Q: I want to understand the surface that this nanobody covers on its target, a bacterial response regulator.
The target's sequence: MAKVLIVDDEENIRYLYSEELKADGYEVITADSGYKLLERIEKERPDIILLDIKMADYNGLDLLQDIRNKYYNLPVILCTAYDSYKSDVKTIAADSYVIKSFDLTELKKRITQALETMVPET
The starting binder's sequence: QVQLVESGGGLVQAGGSLRLSCAASGFTSPILAMAWYRQAPGKEREWVAAIVLKDGRTKYADSVKGRFTISRDNAKNTVYLQMNSLKPEDTAVYYCYVWSDRDYWGQGTQVTVSA

Predicted structure:
């Protein structure tokens, strides 16, 4: 059972995504900010992270940089309300980039794809 | 000491081709992405193409899709920009960019496309 960490400051997104992914058989944990995110990752050992780019006091691209520097192979999917055409080039460094939606079809496909190509972090 | 070495620029007629290269050395942190940017006279520097060295995924600006190809070699820290079907609008200084523990920029190489 894969463990998904959702990092997003929007309560409705955390709730919707958590419930939908649990229904698909994932273990789901959530964080409402980037606060001590690396400590959380070390403690909880998620298999994949869903990471919001724009949060109130945190930049998801800075967090992606931190995660890649310590957990180089840990899958990260960026979630955003913005069109990918206007996204920062740094978004390419994530495993996937998904526009936030109430329809999780694309997100679920990207999660499955990212987990299939991942070598587990130890 | 981090070093970015760009080469391959020059003067070419419209419709021609050039191949740029960027060799990155001296990094102690992982390289998260490599890219090419360009800056034309009087304009802002703009992103052209990017590649993730980890898995080879690429991304292109709309203005160059189908004409430019970014690639890497087996050394993982060298990237190329193959520029085909060049237009006068592609005239710019082309900069190598590396994202790692911070942003790193090359000195730039001039590409001039004559009508």
């Amino acid at each position: 059972m894969a463990k998904v960490l959702i990092v997003d400051d929007e309560e409705n997104i955390r709730y919707l995504y958590s419930e939908e992914l649990k229904a698909d058989g994932y273990e789901v944990i959530t964080a409402d900010s980037g606060y001590k995110l690396l400590e959380r990752i070390e403690k909880e050992r998620p298999d994949i992270i869903l990471l919001d780019i724009k949060m109130a006091d945190y930049n998801g691209l800075d967090l992606l940089q931190d995660i890649r520097n310590k957990y180089y192979n840990l899958p990260v999917i960026l979630c955003t309300a913005y069109d990918s055409y206007k996204s920062d080039v740094k978004t390419i460094a994530a495993d996937s980039y998904v526009i936030k939606s109430f329809d999780l079809t694309e997100l679920k496909k990207r999660i499955t794809q990212a987990l299939e190509t991942m070598v587990p972090e130890t | 000491q981090v070093q970015l070495v760009e080469s391959g620029g020059g003067l070419v007629q419209a419709g021609g081709s050039l191949r740029l290269s960027c060799a990155a050395s001296g990094f102690t942190s992982p390289i998260l992405a490599m890219a090419w940017y360009r800056q034309a006279p009087g304009k802002e520097r703009e992103w052209v193409a990017a590649i993730v060295l980890k898995d080879g995924r690429t991304k292109y600006a709309d203005s160059v899709k189908g004409r430019f190809t970014i690639s890497r070699d087996n050394a993982k820290n060298t990237v190329y920009l193959q520029m085909n079907s060049l237009k006068p609008e592609d005239t710019a200084v082309y900069y190598c960019y590396v994202w790692s523990d911070r942003d790193y920029w090359g000195q730039g190489t001039q590409v001039t496309v004559s009508a």
What does that surface look like, and how does the binder meet it?

A: It is a greasy patch with a polar, charged rim. The target's L64, V89, I92 and A93 give the binder something to bury, while Q65, R68, N69, Y72 and K90 offer polar or charged partners. At the start, the binder's CDR1 places P30 and L32 near N69, Y72, Q65 and R68. CDR2 runs along I92, with R57 hydrogen-bonding to the backbone of I92 and A94. In CDR3, W99 fills the greasy part and D103 forms a salt bridge with K90. Structures and binding verdicts alike are inferred by computation; nothing here has been measured.

Q: If we swap in V52A+K54R, does the binder hold onto the target any differently?

A: Yes, it is predicted to hold on better, so both swaps carry forward into the parent. Both sit in CDR2. A52 still touches I92, as V52 did. K54 lay against Y72 and hydrogen-bonded to its backbone; R54 contacts both R68 and Y72 and adds a salt bridge to the target's D95. That pairing of opposite charges may be the gain, though the swaps aren't separated.

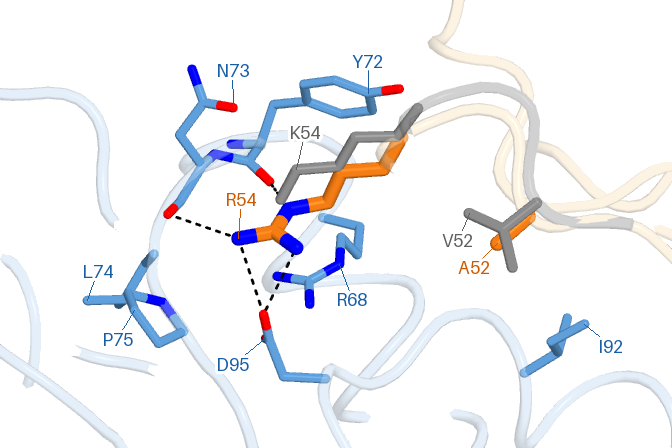
V52A+K54R with target residues R68, Y72, I92 and D95 in blue; the old side chains are gray and the new ones orange. Each close-up shows one of several predicted models, with close polar atoms joined by dashes; only those that persist from model to model count as bonds in the text.

Q: Is it correct to say that A33W+R54S outperforms the parent in binding the target?

A: Incorrect; it is predicted to underperform by a wide margin, and the parent stays. In CDR1, A33 hardly meets I92, whereas W33 reaches Q65, V89, K90 and I92. Yet Y37 and A50 lose V89, and A52 loses I92. In CDR2, S54 bonds to R68 but gives up the salt bridge to D95. Tryptophan's bulk probably disturbs its neighbours, but the mutant can't say which swap costs more.

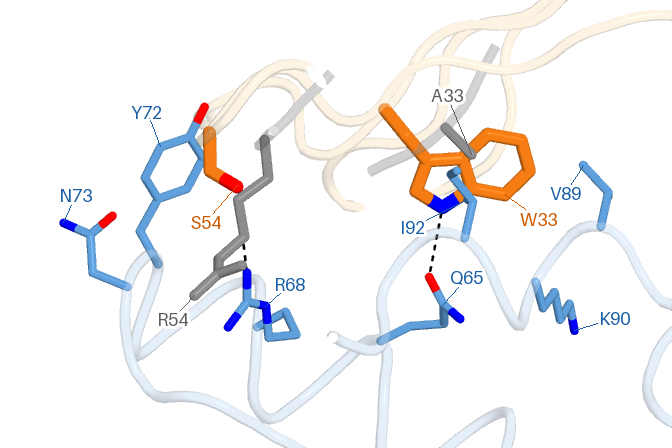
A33W+R54S with target residues Q65, R68, Y72, V89, K90 and I92.

Q: Is the A50F+Y97H mutant a poorer binder than the parent?

A: Yes, a far poorer binder by prediction, so neither swap is kept. A50, in CDR2, rests on V89; F50 spreads over S87, D88, V89 and I92. In CDR3, H97 still touches V89, as Y97 did. Meanwhile Y37 and W47 lose their contact with V89. The larger phenylalanine may be pushing them off, though Y97H could contribute.

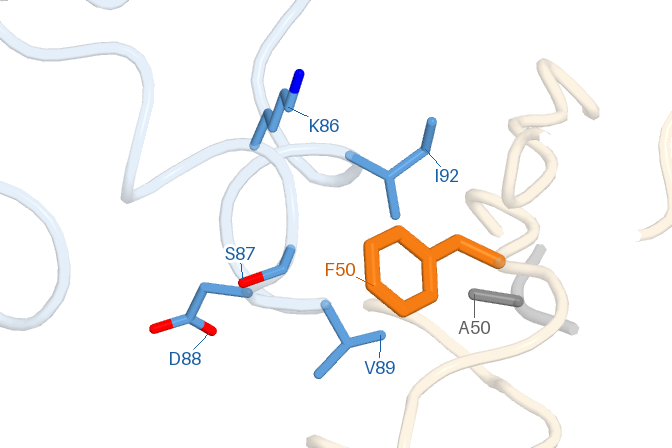
A50F with target residues S87, D88, V89 and I92.

Q: Would ordering L32Y+R57K give me a better binder than I have now?

A: No, a much worse one is expected, and the parent is unchanged. L32, in CDR1, sits on Q65 and R68. Y32 leaves Q65 for N69 and Y72, with new hydrogen bonds to N69. In CDR2, R57 bonds to the backbone of I92 and A94; K57 bonds only to that of D95. Trading a greasy side chain for a polar one may hurt at 32, but the R57K change is just as open to blame.

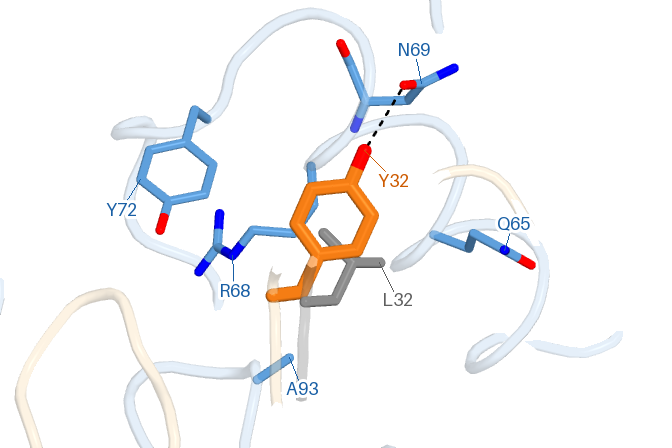
L32Y with target residues Q65, R68, N69 and Y72.

Q: Suppose someone swaps in R54D+D103W. Would that be an upgrade for binding?

A: No, a steep downgrade is predicted, and the parent stands. In the parent, R54 pairs with D95 and D103 with K90. The mutant has no reliable predicted placement, so there are no new contacts to read. Both swaps remove a charge that suited its partner, and D54 would bring a negative charge towards the negative D95, a plausible reason for the loss.

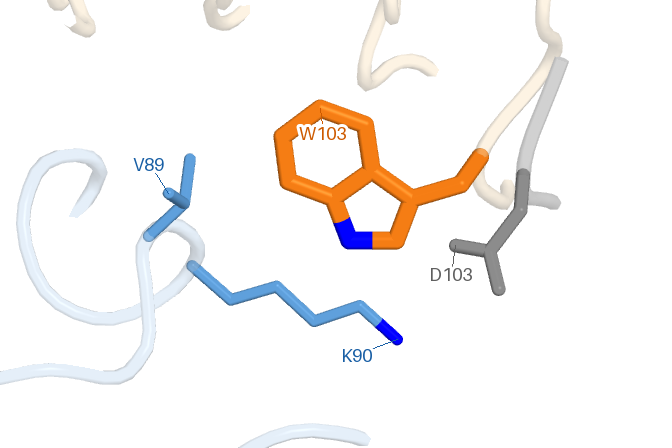
D103W laid onto the earlier design's pose, with target residues V89 and K90.

Q: Categorise P30Y+A33V: affinity-enhancing, affinity-reducing, or affinity-neutral.

A: Affinity-enhancing, by prediction, so both CDR1 swaps join the parent. P30 touches N69 and Y72; Y30 keeps only Y72. A33 hardly meets the target, while V33 settles on V89, I92 and A93, and R57 now also touches I92. The likelier source of the gain is V33, a modest greasy side chain on a greasy patch, but the pair was never split.

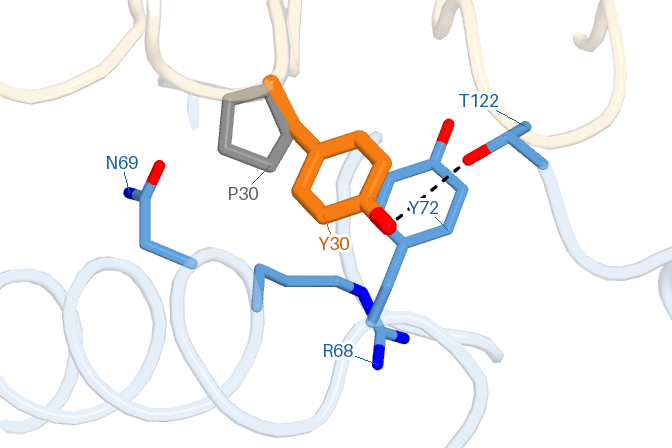
P30Y with target residues R68, N69 and Y72.

Q: If we swap Y30P+W99L into this new parent, does the binder hold on any differently?

A: Yes, it is predicted to lose hold, so Y30 and W99 stay. P30 still contacts Y72. In CDR3, W99 covers L61, L64, Q65, K90 and A93, but L99 reaches only Q65 and K90. K59 also loses I92, and D103 loses its salt bridge with K90. Leucine is probably too small to cover what tryptophan does, though Y30P may share the cost.

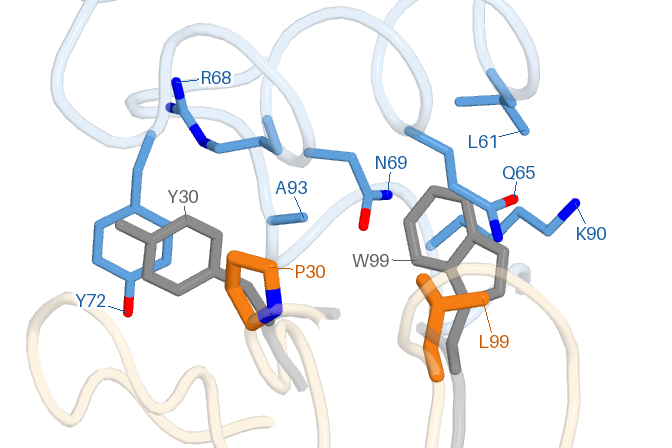
Y30P+W99L with target residues L61, Q65, Y72, K90 and A93.

Q: Is it correct to say that K59R+R102F outperforms the parent?

A: Incorrect; performance is predicted to be about on par, and the parent is kept. In CDR2, R59 retains K59's contact with I92 and its bond to the backbone of K86, and adds a hydrogen bond to T91. In CDR3, residue 102 only grazes Q65 before and after. Keeping the positive charge at 59 changes little, and the extra bond brings no visible benefit.

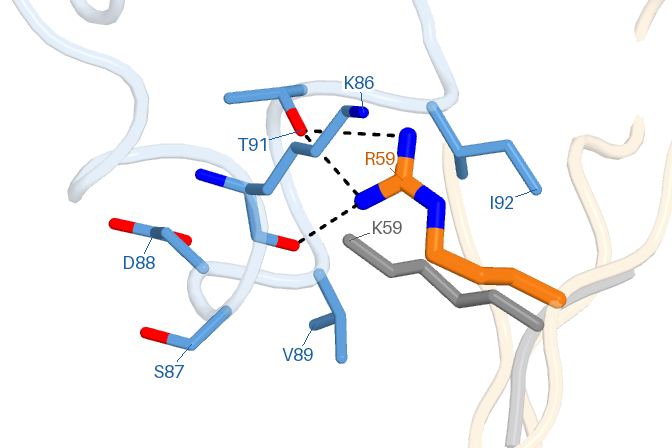
K59R with target residues K86, T91 and I92.

Q: Is the L32E+R57W mutant a poorer binder than the parent?

A: Yes, far poorer by prediction, and neither swap is adopted. E32 keeps R68 but loses Q65. W57 only grazes I92 and gives up R57's hydrogen bonds to the backbone of I92 and A94. R54 gains a bond to the backbone of Y72, which evidently doesn't compensate. Losing the bonds at 57 is a likely cause, but the charged E32 may matter too.

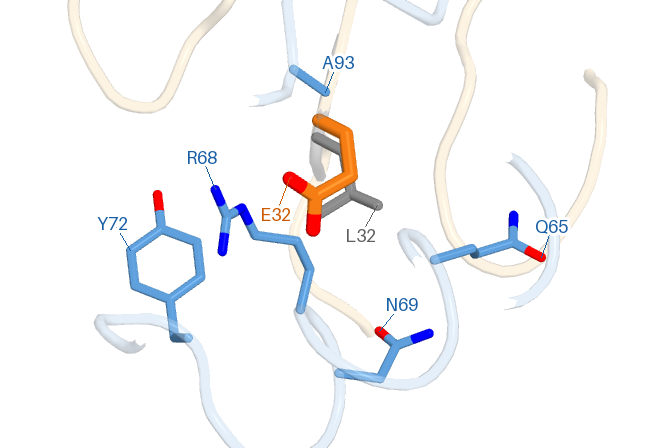
L32E with target residues Q65, R68, N69 and Y72.

Q: Would ordering A52P+D103S give me a better binder?

A: No, a worse binder is expected, and the parent remains. P52 still rests on I92. S103 hardly meets K90, where D103 held a salt bridge. R54 picks up contacts with Y72 and N73. Uncharged serine can't pair with K90, which may explain the loss, though the proline could also contribute.

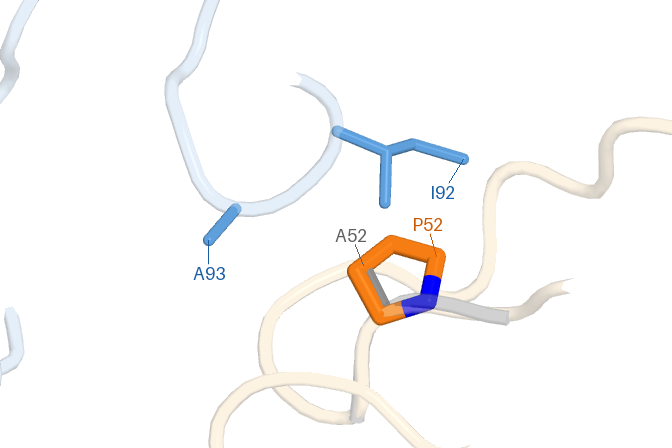
A52P with target residues I92 and A93.

Q: Suppose someone swaps in K59E+D103E. Would that be an upgrade?

A: No, more of a wash by prediction, so the parent stays as it is. E59 keeps I92 but loses K59's bond to the backbone of K86. E103 preserves the salt bridge with K90 and also packs against it. An acid of either length seems to serve at 103.

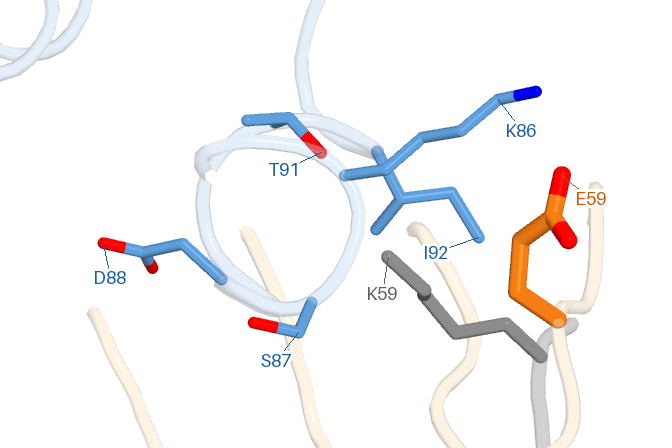
K59E with target residues K86, T91 and I92.

Q: Categorise L32N+D101E: affinity-enhancing, affinity-reducing, or affinity-neutral.

A: Affinity-reducing, by prediction, and the parent is kept. N32 holds R68 but loses Q65, while I31's backbone gains a bond to Y72. In CDR3, E101 keeps the backbone hydrogen bond to Q65 that D101 makes. The loss of a greasy side chain at 32 is the more visible change, but D101E isn't cleared.

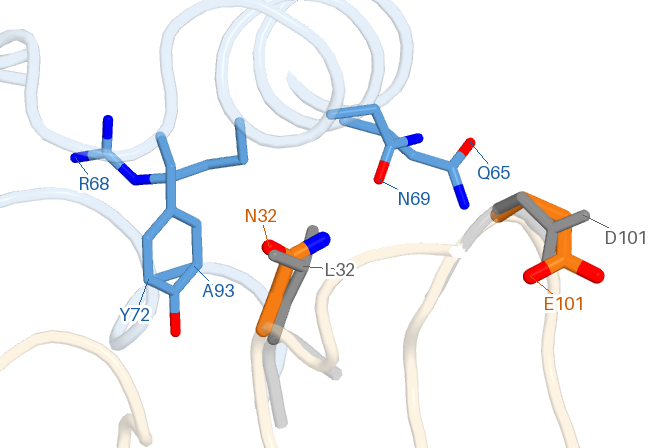
L32N+D101E with target residues Q65, R68, N69 and Y72.

Q: If we swap in A52L+K59H, does the binder hold on any differently?

A: Yes, it is predicted to lose hold badly, so both swaps are dropped. L52 touches I92 and adds A93. H59 keeps I92 but not the bond to K86's backbone, R57 loses I92, and R54 gains N73. These contacts don't account for so large a drop. Leucine may be too bulky at 52, but that is only a guess.

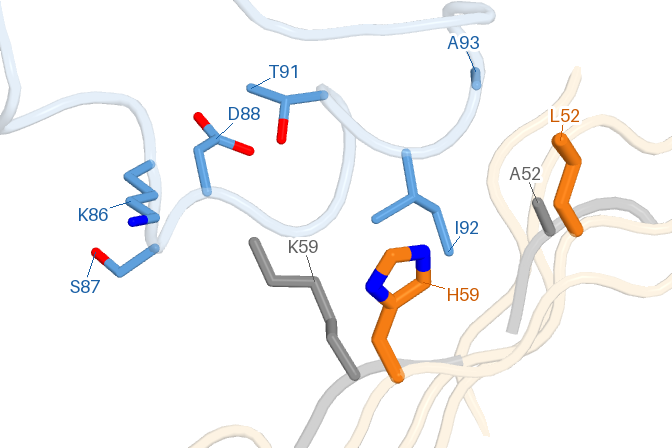
A52L+K59H with target residues K86, I92 and A93.

Q: Is it correct to say that R54Y+D103E outperforms the parent?

A: Incorrect; it is predicted to underperform, and R54 and D103 stay. Y54 is well connected: it touches R68, Y72, N73 and D95, with hydrogen bonds that include one to D95. E103 keeps the salt bridge with K90. What goes is R54's salt bridge with D95, along with K59's contact with I92. Uncharged tyrosine may be a weaker match for D95.

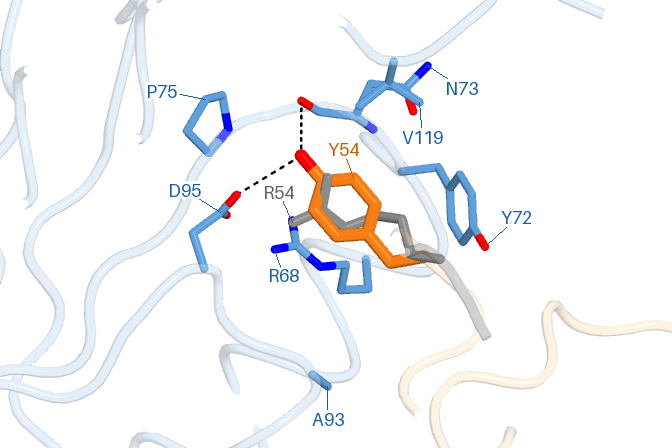
R54Y with target residues R68, Y72, N73 and D95.

Q: Is the R54F+R57V mutant a poorer binder than the parent?

A: Yes, far poorer by prediction, and the parent is unchanged. F54 keeps Y72 but loses R68 and the salt bridge with D95. V57 only grazes I92 and makes none of R57's backbone bonds to I92 and A94. Two greasy side chains replace two charged ones, leaving polar partners unmet; the mutant doesn't show which matters more.

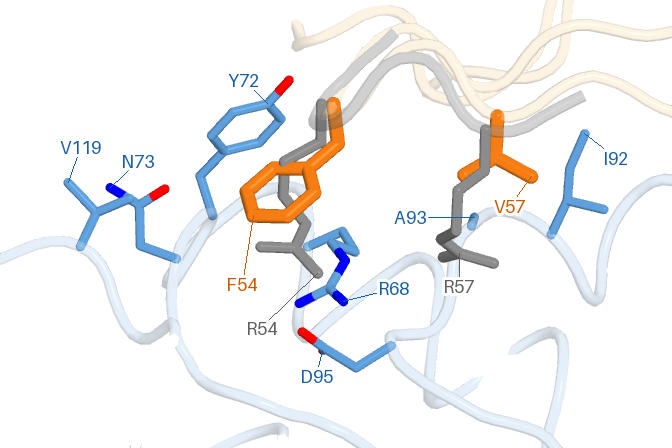
R54F+R57V with target residues R68, Y72, I92, A94's neighbour A93, and D95.

Q: Would ordering L32Y+Y97Q give me a better binder?

A: No, a far worse one is expected, so neither swap is carried forward. In the parent, L32 covers Q65 and R68, and Y97 rests on V89. The mutant has no trustworthy predicted pose, so contacts can't explain the result. Both positions lose a side chain that suited its surroundings.

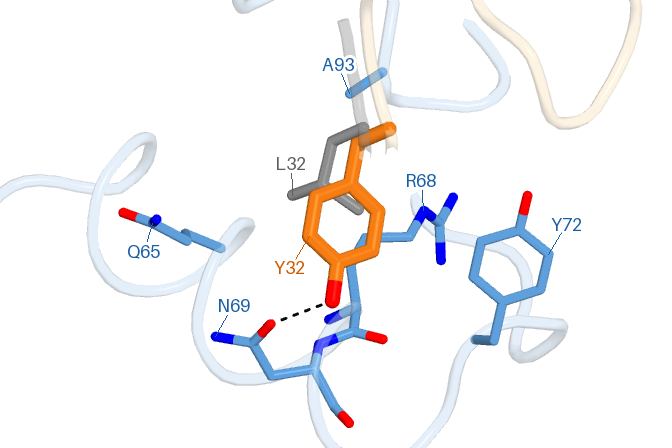
L32Y with target residues Q65, R68, N69 and Y72.

Q: Which design comes out on top, then?

A: The parent carrying P30Y, A33V, V52A and K54R, predicted to bind far better than the start.
Its sequence: QVQLVESGGGLVQAGGSLRLSCAASGFTSYILVMAWYRQAPGKEREWVAAIALRDGRTKYADSVKGRFTISRDNAKNTVYLQMNSLKPEDTAVYYCYVWSDRDYWGQGTQVTVSA

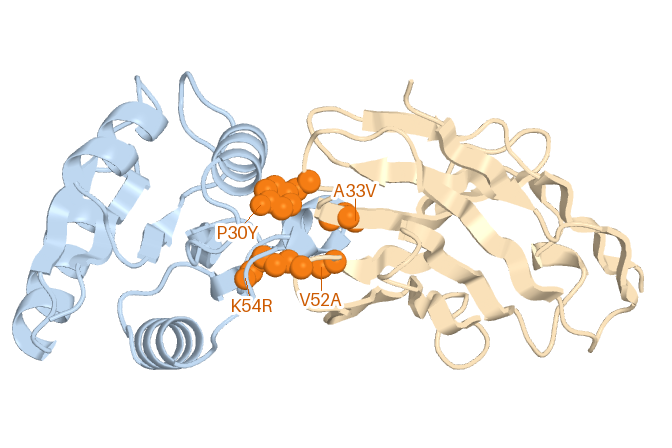
The whole complex, with the target pale blue, the binder pale orange and the side chains that differ from the start shown as orange spheres.

Q: So what does this target want from a binder?

A: The predictions favor a greasy core inside a ring of matched charges. W99 should stay large and aromatic to cover L61, L64 and A93. V33 suits V89 and I92, where tryptophan fared badly in company with R54S. Small alanines look best at 50 and 52, since bulkier swaps came with losses. At 32, keep leucine: tyrosine, glutamate and asparagine all accompanied poorer predictions.

Around that core, keep arginine at 54 to face D95, and at 57 to reach the backbone of I92 and A94. Every replacement tried at either position from the improved parents came with a loss. Position 103 wants an acid for K90, and aspartate or glutamate will do. Position 59 is more forgiving, accepting arginine or glutamate. Avoid bulk beside V89 and uncharged or wrongly charged side chains facing D95 or K90. Most swaps were tested in pairs, so treat these as leanings, not proofs, until something is measured.